Engineer: This site mixes aromatic rings with charged side chains, so a binder must cover greasy surface without stranding polar groups. The target is a bacterial (S)-ureidoglycine aminohydrolase cupin domain-containing protein: MSDVKVQNQPSENELDSLGAFQWPIWEKEASSFPWHYDTEEVCYLLEGKVTVHANGKTFEFGKGDLVTFPQGMSCEWVIHHPVKKHYLFR

The starting nanobody, numbered sequentially rather than by an antibody scheme, is: QVQLVETGGGLVQAGGSLRLSCATSGFLEDVAIMGWYRQAPGKERELVASIISSGLTYYADSVKGRFTISRDNAKNTISLEMNSLKPDDTAVYYCNINRYDDYGKHNWGQGTQVTVSS

In silico complex, binder last:
């Protein structure tokens, strides 16, 4: 079981090879909510400032970050600035 | 609540083929991501294949070249064509969809059993 993986500002080549810009878009205003990942999610943030609390740890990320949330993880999302992101469940 | 009904499973000899089908209760045009997952006894559910609204597909390495995911928007169905089946493909197969307005919520049906004998 992996933790949340945050890649700060990955290259456009890496994002293109993943197909990230073709993934559907999700938007969410500033808010906080619990979440559980039945499946892994990988996402690329176009906008936002987020804190995720999971596994007794805190993960921060925002615009330009590629983030992977492992299958089976329970967490709390705290959105400080509205999120717009590409996402895929895999 | 979206309803998902998987069919097409069964017993097949190694090297054989099966076609799984998933009937959905809503229009596929509103669906952002469609996928097939599988779960073998004592293991976690794993993604097998997915297709997104643009038509881009993703396959697990273990099934690449053998499995094909497709959709039929007119029939509101998602299919998985499974060729060159191996005993390691034995699992319960589940379909899942994710709509644009229901980010990340997964509703799992009963699944359909696939058993591959050697």
């Amino acid at each position: 079981m992996s933790d949340v993986k945050v890649q700060n500002q990955p290259s456009e080549n890496e994002l293109d090879s993943l197909g990230a810009f073709q993934w559907p878009i999700w938007e969410k205003e500033a808010s906080s909510f619990p979440w559980h990942y039945d499946t892994e999610e990988v996402c690329y943030l176009l906008e936002g400032k987020v804190t995720v609390h999971a596994n007794g740890k805190t993960f921060e990320f925002g615009k330009g970050d590629l983030v992977t949330f492992p299958q089976g993880m329970s967490c709390e999302w705290v959105i400080h600035h509205p999120v717009k992101k590409h996402y895929l469940f895999r | 609540q979206v309803q998902l009904v998987e069919t097409g499973g069964g017993l097949v000899q190694a090297g054989g083929s099966l076609r799984l089908s998933c009937a959905t209760s809503g229009f596929l045009e509103d669906v952002a991501i469609m996928g097939w997952y599988r779960q073998a006894p004592g293991k976690e559910r794993e993604l097998v294949a997915s297709i997104i609204s643009s038509g881009l597909t993703y396959y697990a390495d273990s099934v690449k070249g053998r499995f094909t995911i497709s959709r039929d928007n007119a029939k509101n169905t998602i299919s998985l064509e499974m060729n060159s089946l191996k005993p390691d493909d034995t699992a319960v197969y589940y379909c899942n969809i994710n709509r644009y307005d229901d980010y990340g919520k997964h509703n799992w049906g009963q699944g359909t059993q696939v058993t591959v004998s050697s």

Analyst: Every structure and outcome here is computed, and none is measured. Each variant changes the binder and is compared with the parent, the best design so far.

Engineer: Do isoleucine 52 to valine, serine 54 to histidine, leucine 56 to serine and tyrosine 103 to phenylalanine together loosen the hold?

Analyst: Yes, the predicted hold is reduced, with no reliable pose. In the parent, CDR2's Ile52 and Leu56 touch target Gln22, while CDR3's Tyr103 hydrogen-bonds to target Glu41 and Lys85. Phenylalanine cannot make those bonds, but no change is isolated.

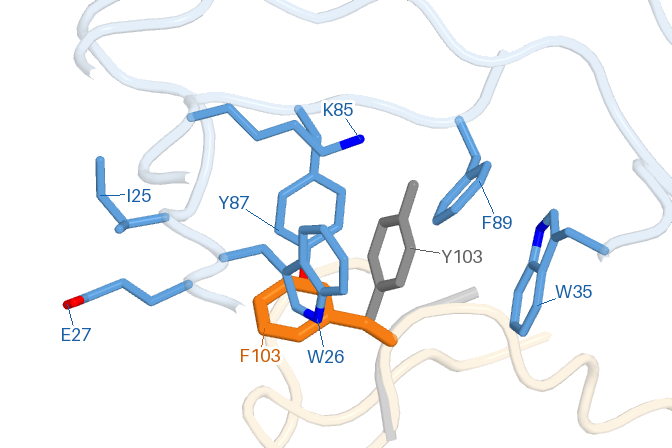
Tyrosine 103 to phenylalanine, overlaid on the parent's pose, with the old side chain gray, the new orange, and target residues including Trp26 and Lys85 blue. Dashes in these pictures mark polar contacts in a single prediction; the text follows the consensus of the predictions, so the two can differ.

Engineer: Is histidine 106 to serine a poorer binder?

Analyst: Yes, it is predicted to be poorer and has no dependable placement. CDR3's His106 lies against target Asp38 and Phe89 and hydrogen-bonds to Thr39. Serine is probably too short to do both jobs.

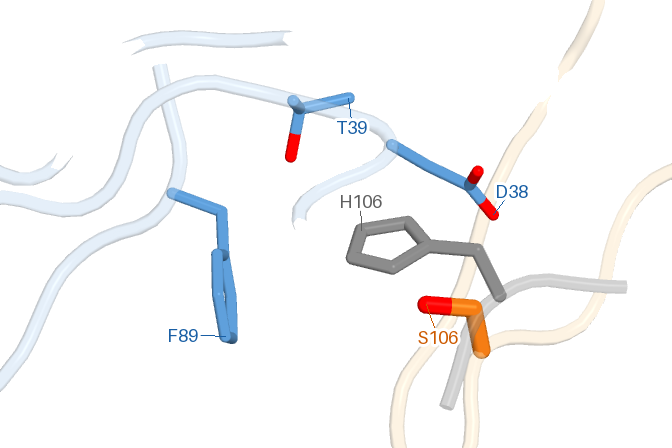
Histidine 106 to serine, overlaid near target Asp38, Thr39 and Phe89.

Engineer: Where does a variant combining glutamate 29 to phenylalanine, isoleucine 52 to valine, leucine 56 to isoleucine and histidine 106 to serine land?

Analyst: Below the parent in the predictions, its position uncertain. Serine 106 is unfavorable alone, so this says little about the other changes.

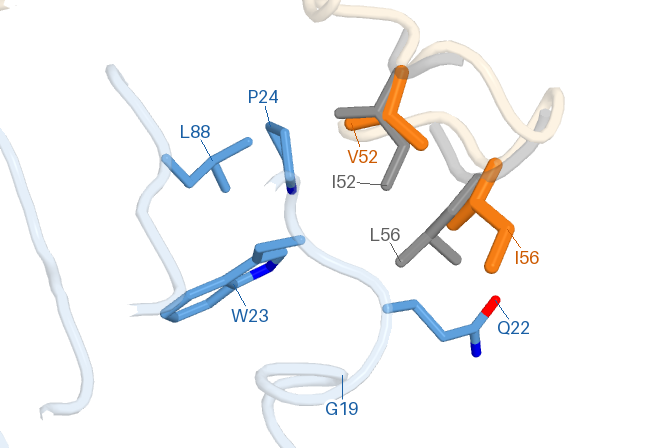
Isoleucine 52 to valine and leucine 56 to isoleucine, overlaid near target Gln22 and Trp23.

Engineer: Summarise the consequence of tyrosine 100 to valine.

Analyst: Reduced predicted binding, without a settled pose. CDR3's Tyr100 only grazes target Pro24, so the contacts don't explain it.

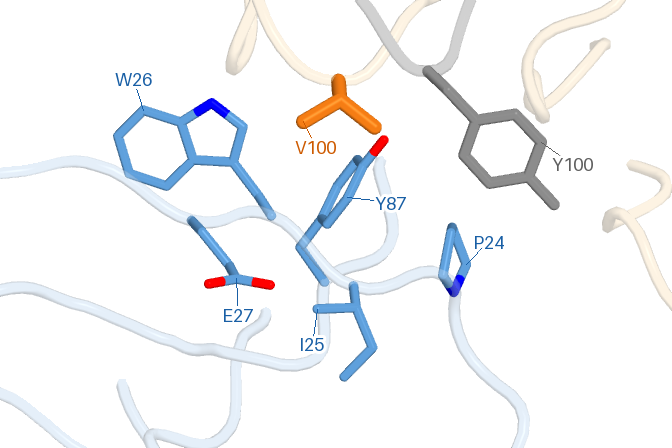
Tyrosine 100 to valine, overlaid near target Pro24 and Trp26.

Engineer: Does tyrosine 103 to serine make the binder less effective?

Analyst: Yes, less effective as modelled, and not reliably docked. Tyr103 nestles among target Trp26, Trp35, Tyr87 and Phe89. Serine keeps a hydroxyl but presumably neither fills that aromatic pocket nor reaches Glu41 and Lys85.

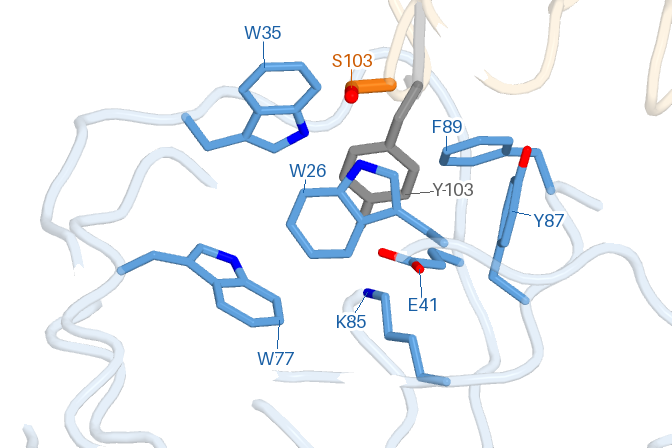
Tyrosine 103 to serine, overlaid near target Trp35, Glu41 and Lys85.

Engineer: Do asparagine 98 to aspartate and tyrosine 103 to proline weaken the hold?

Analyst: Yes, the computed hold weakens and the pose is unresolved. CDR3's Asn98 hydrogen-bonds to target Tyr87 and touches Phe89. Aspartate puts charge beside those rings, while proline removes the pocket-filling phenol; either could hurt.

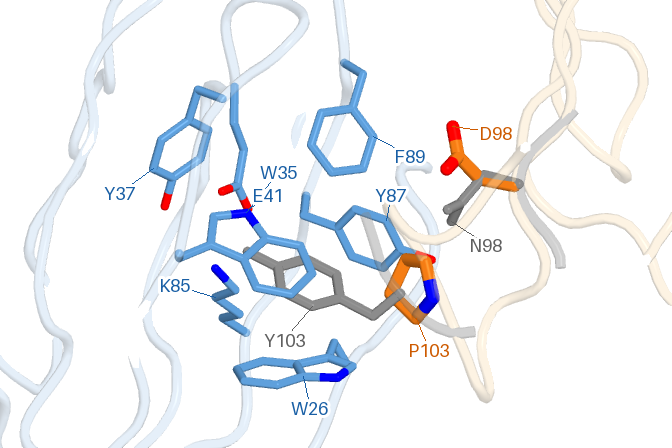
Asparagine 98 to aspartate and tyrosine 103 to proline, overlaid near target Tyr87 and Phe89.

Engineer: Is glutamate 29 to phenylalanine with leucine 56 to valine a poorer binder?

Analyst: No, it is predicted to be better, and becomes the parent. CDR1 position 29 makes no steady contact either way, and Val56 only brushes target Gln22. Elsewhere, binder Ile33 gains target Phe89, binder Tyr37 meets target Arg90, and binder Glu44 hydrogen-bonds to target Gln71. The benefit may be indirect.

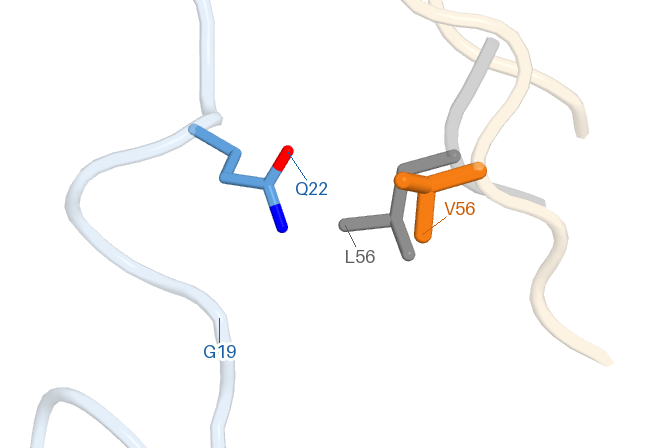
Leucine 56 to valine beside target Gly19 and Gln22.

Engineer: Where does arginine 99 to asparagine with glycine 104 to tyrosine land?

Analyst: Far below the parent, by prediction, with no trustworthy pose. In CDR3, Arg99 has no steady contact, while Gly104 skims target Trp35 and Phe89. A ring there might crowd the pocket.

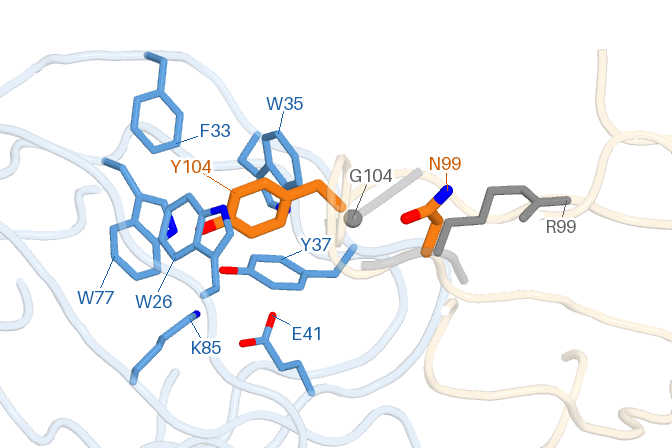
Arginine 99 to asparagine and glycine 104 to tyrosine, overlaid near target Trp26 and Trp35.

Engineer: Summarise isoleucine 52 to phenylalanine, asparagine 98 to aspartate, tyrosine 100 to arginine and glycine 104 to serine together.

Analyst: Greatly reduced predicted binding, and no clear placement. The parent's Ile52, Asn98 and Tyr100 touch target Gln22, Phe89 and Pro24 respectively. Added bulk or charge could disturb any of these.

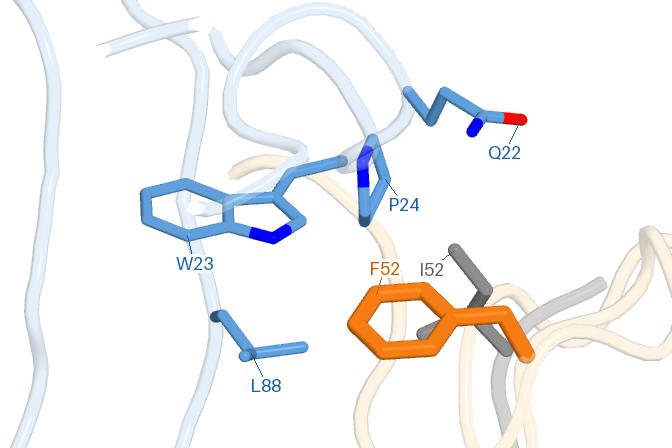
Isoleucine 52 to phenylalanine, overlaid near target Gln22, Trp23 and Pro24.

Engineer: Do isoleucine 52 to valine, serine 54 to glycine, valine 56 to leucine and tyrosine 100 to aspartate make it less effective?

Analyst: No, far more effective as modelled, and all four carry forward. Restored Leu56 lies against target Gly19 and Gln22, Val52 lightly touches Gln22, Trp23 and Leu88, and Gly54 and Asp100 make no steady contact. Binder Tyr58 and Arg45 gain hydrogen bonds to the backbone of target Leu18 and Asp38, respectively. Smaller side chains may let CDR2 seat better, though no single change earns the credit.

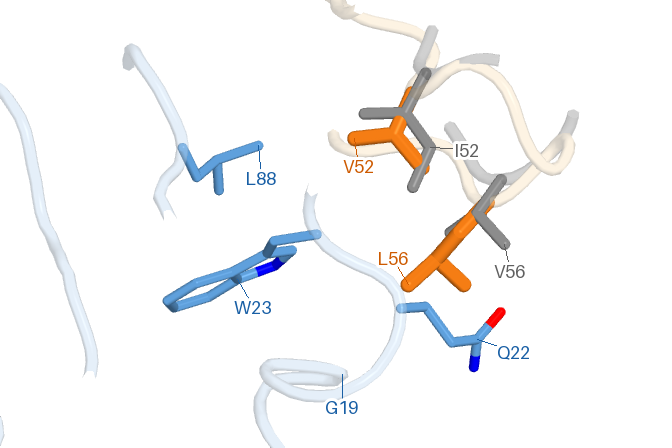
Isoleucine 52 to valine and valine 56 to leucine beside target Gly19, Gln22 and Trp23.

Engineer: Do alanine 32 to leucine, tyrosine 58 to methionine, asparagine 98 to glutamate and glycine 104 to glutamine reduce the hold?

Analyst: Yes, the predicted hold drops sharply, leaving the pose uncertain. CDR2's Tyr58 hydrogen-bonds to target Leu18 and Trp23, which methionine cannot replicate. The other changes add bulk near target Pro24 and Phe89, so the cause is ambiguous.

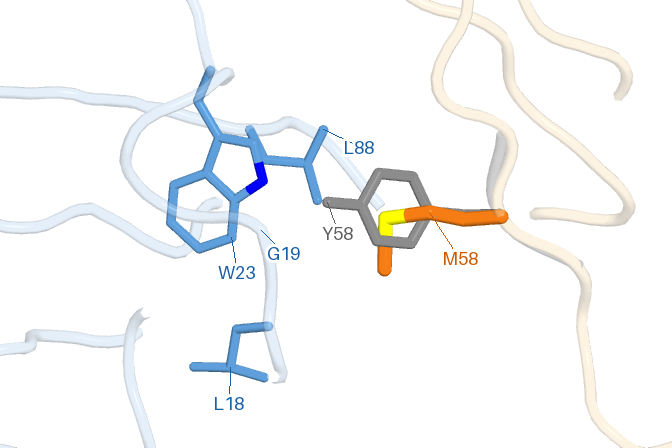
Tyrosine 58 to methionine, overlaid near target Leu18, Trp23 and Leu88.

Engineer: Is tyrosine 103 to tryptophan a poorer binder?

Analyst: Yes, far poorer in the predictions, with no convincing pose. Tryptophan is larger and lacks the hydroxyl suited to target Glu41 and Lys85. Aromatic character alone seems insufficient.

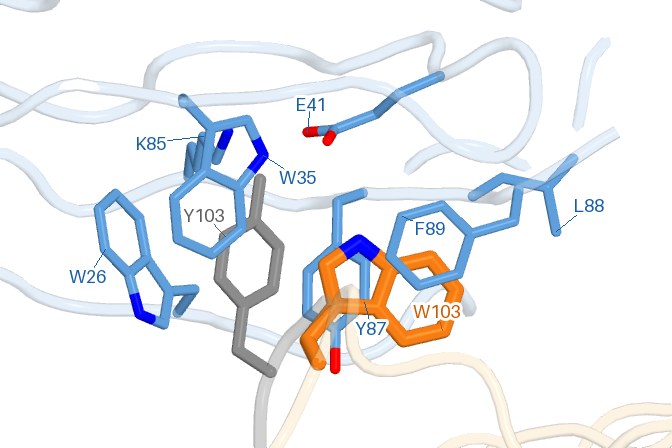
Tyrosine 103 to tryptophan, overlaid near target Trp26, Glu41 and Lys85.

Engineer: Where does alanine 32 to valine with tyrosine 103 to glutamate land?

Analyst: Far below the parent as computed, without stable docking. Glutamate might pair with target Lys85, but it loses the ring and faces Glu41's like charge. Enlarging CDR1's Ala32 against target Pro24 may also contribute.

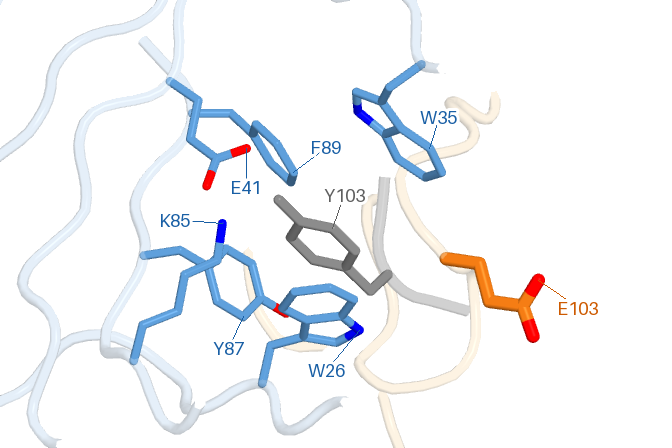
Tyrosine 103 to glutamate, overlaid near target Glu41 and Lys85.

Engineer: Summarise the consequence of histidine 106 to leucine.

Analyst: Much reduced predicted binding, with doubtful placement. Leucine offers bulk for target Phe89 but no hydrogen bond for Thr39. Taken with serine, this suggests the position needs both size and polarity.

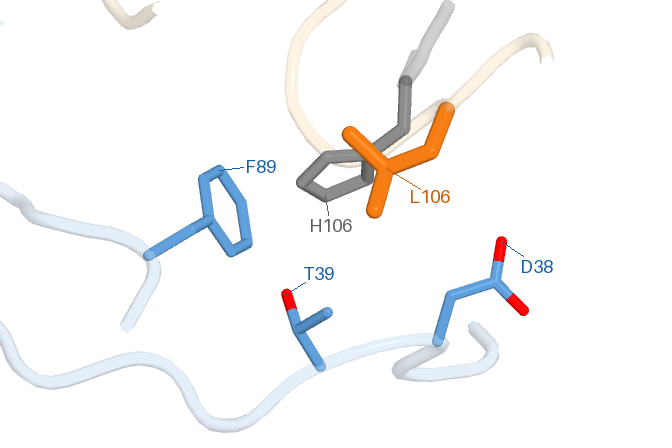
Histidine 106 to leucine beside target Asp38, Thr39 and Phe89.

Engineer: Does tyrosine 58 to phenylalanine with glycine 104 to asparagine make it less effective?

Analyst: Yes, much less effective as modelled. Phe58 touches target Trp23 and Leu88 but loses the hydrogen bonds to Leu18 and Trp23. Asn104 presses against target Trp35 and Phe89 and bonds to His36's backbone, while binder Arg45 loses its bonds to target Asp38 and Gln71. The new contacts apparently don't repay the losses.

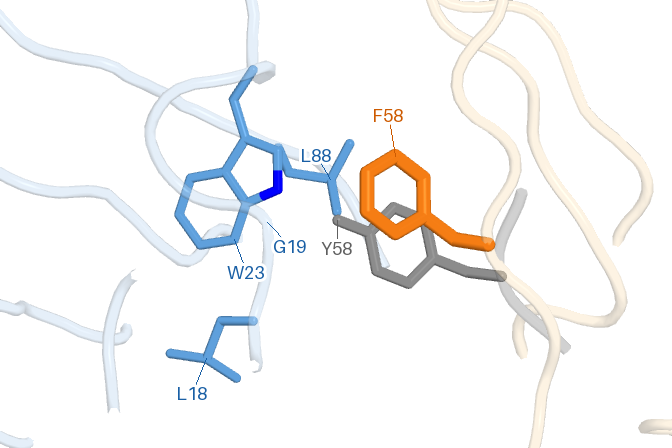
Tyrosine 58 to phenylalanine beside target Leu18, Trp23 and Leu88.

Engineer: Does asparagine 98 to valine loosen the hold?

Analyst: No, the predicted hold is firmer, and this becomes the parent. Asn98 touches target Phe89 but by now lacks its bond to Tyr87. Valine keeps the Phe89 contact, and a nonpolar side chain plausibly suits that ring better than an unpaired amide. Binder Val52 also gains target Pro24.

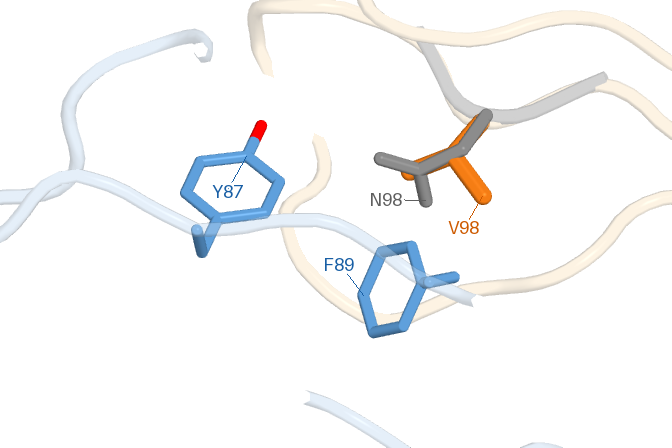
Asparagine 98 to valine beside target Tyr87 and Phe89.

Engineer: Is tyrosine 58 to asparagine with tyrosine 103 to phenylalanine a poorer binder?

Analyst: Yes, it is predicted to be far poorer. Asn58 keeps only target Leu88. Phe103 retains target Trp26, Lys85 and Tyr87 but loses Trp35, Glu41, Phe89 and its hydrogen bonds. The pose shifts, and binder Arg45 and His106 release target Asp38. The tyrosine hydroxyls may help fix the binder's orientation.

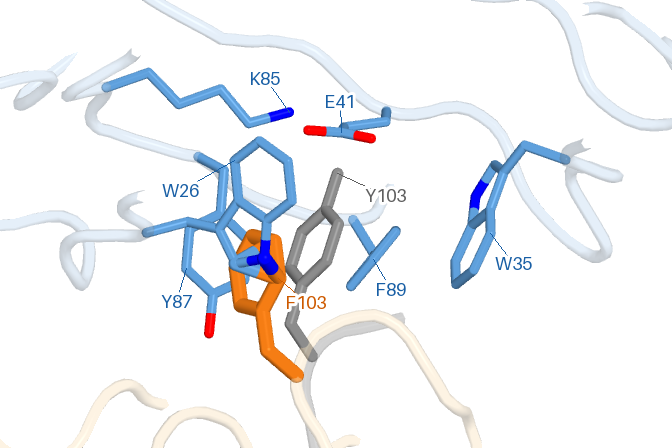
Tyrosine 103 to phenylalanine beside target Trp26, Lys85 and Tyr87.

Engineer: Where does tyrosine 58 to methionine with tyrosine 103 to lysine land?

Analyst: Far below the parent in the predictions, its pose undetermined. Lysine could pair with target Glu41 but may repel Lys85, and both binder positions lose their ring and hydroxyl.

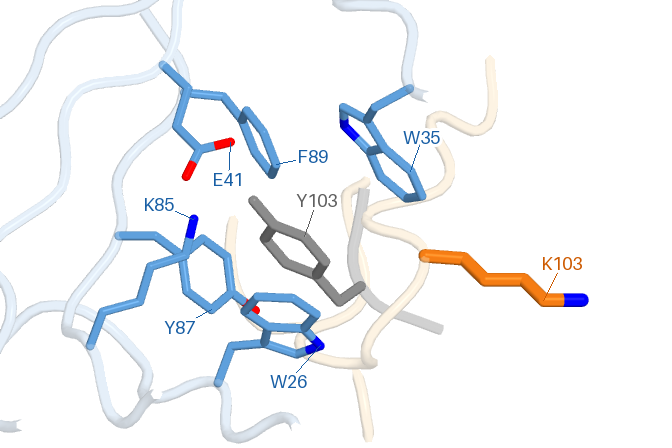
Tyrosine 103 to lysine, overlaid near target Trp35, Glu41 and Lys85.

Engineer: Summarise tyrosine 58 to lysine with tyrosine 103 to isoleucine.

Analyst: Greatly reduced predicted binding, with no secure placement. Lysine brings charge beside target Trp23 and Leu88, and isoleucine offers Glu41 and Lys85 no polar partner. Either could be responsible.

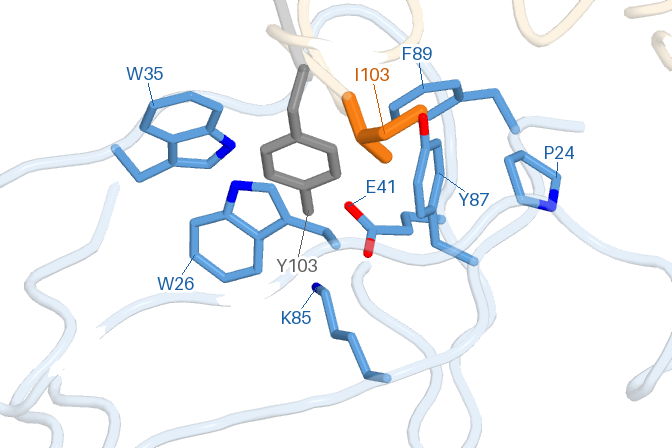
Tyrosine 103 to isoleucine, overlaid near target Trp26, Glu41 and Lys85.

Engineer: Which design is best overall?

Analyst: The one carrying glutamate 29 to phenylalanine, isoleucine 52 to valine, serine 54 to glycine, asparagine 98 to valine and tyrosine 100 to aspartate. It is predicted to bind far better than the start, with a confidently modelled interface: QVQLVETGGGLVQAGGSLRLSCATSGFLFDVAIMGWYRQAPGKERELVASIVSGGLTYYADSVKGRFTISRDNAKNTISLEMNSLKPDDTAVYYCNIVRDDDYGKHNWGQGTQVTVSS

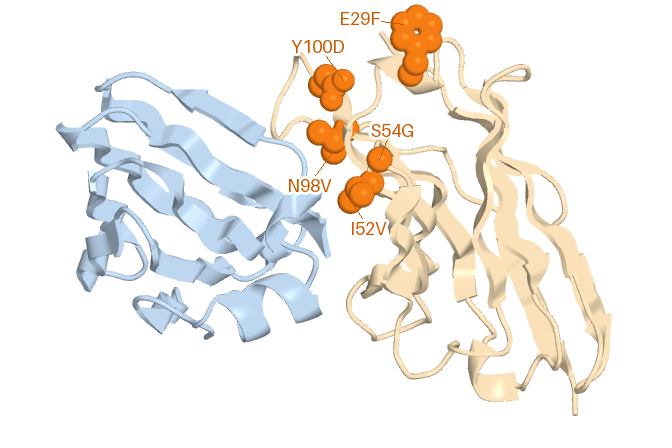
The final complex, with the target pale blue, the binder pale orange and side chains that differ from the start as orange spheres.

Engineer: What does this target want from a binder?

Analyst: The predictions favor side chains that combine a ring with hydrogen bonding: Tyr103 in the aromatic pocket reaching target Glu41 and Lys85, His106 at target Thr39, and probably Tyr58 at target Leu18 and Trp23, though it is never changed alone. They favor nonpolar Val98 against target Phe89. Around these, the best design places Ala32, Ile33 and Val52 against target Pro24 and Leu56 against target Gln22, while framework Glu44 and Arg45 bond to target Gln71.

The predictions argue against replacing Tyr103 or His106. Less certainly, because these changes only come in combinations, they disfavor replacing Tyr58, putting an acid at 98, or enlarging Ala32 or Gly104.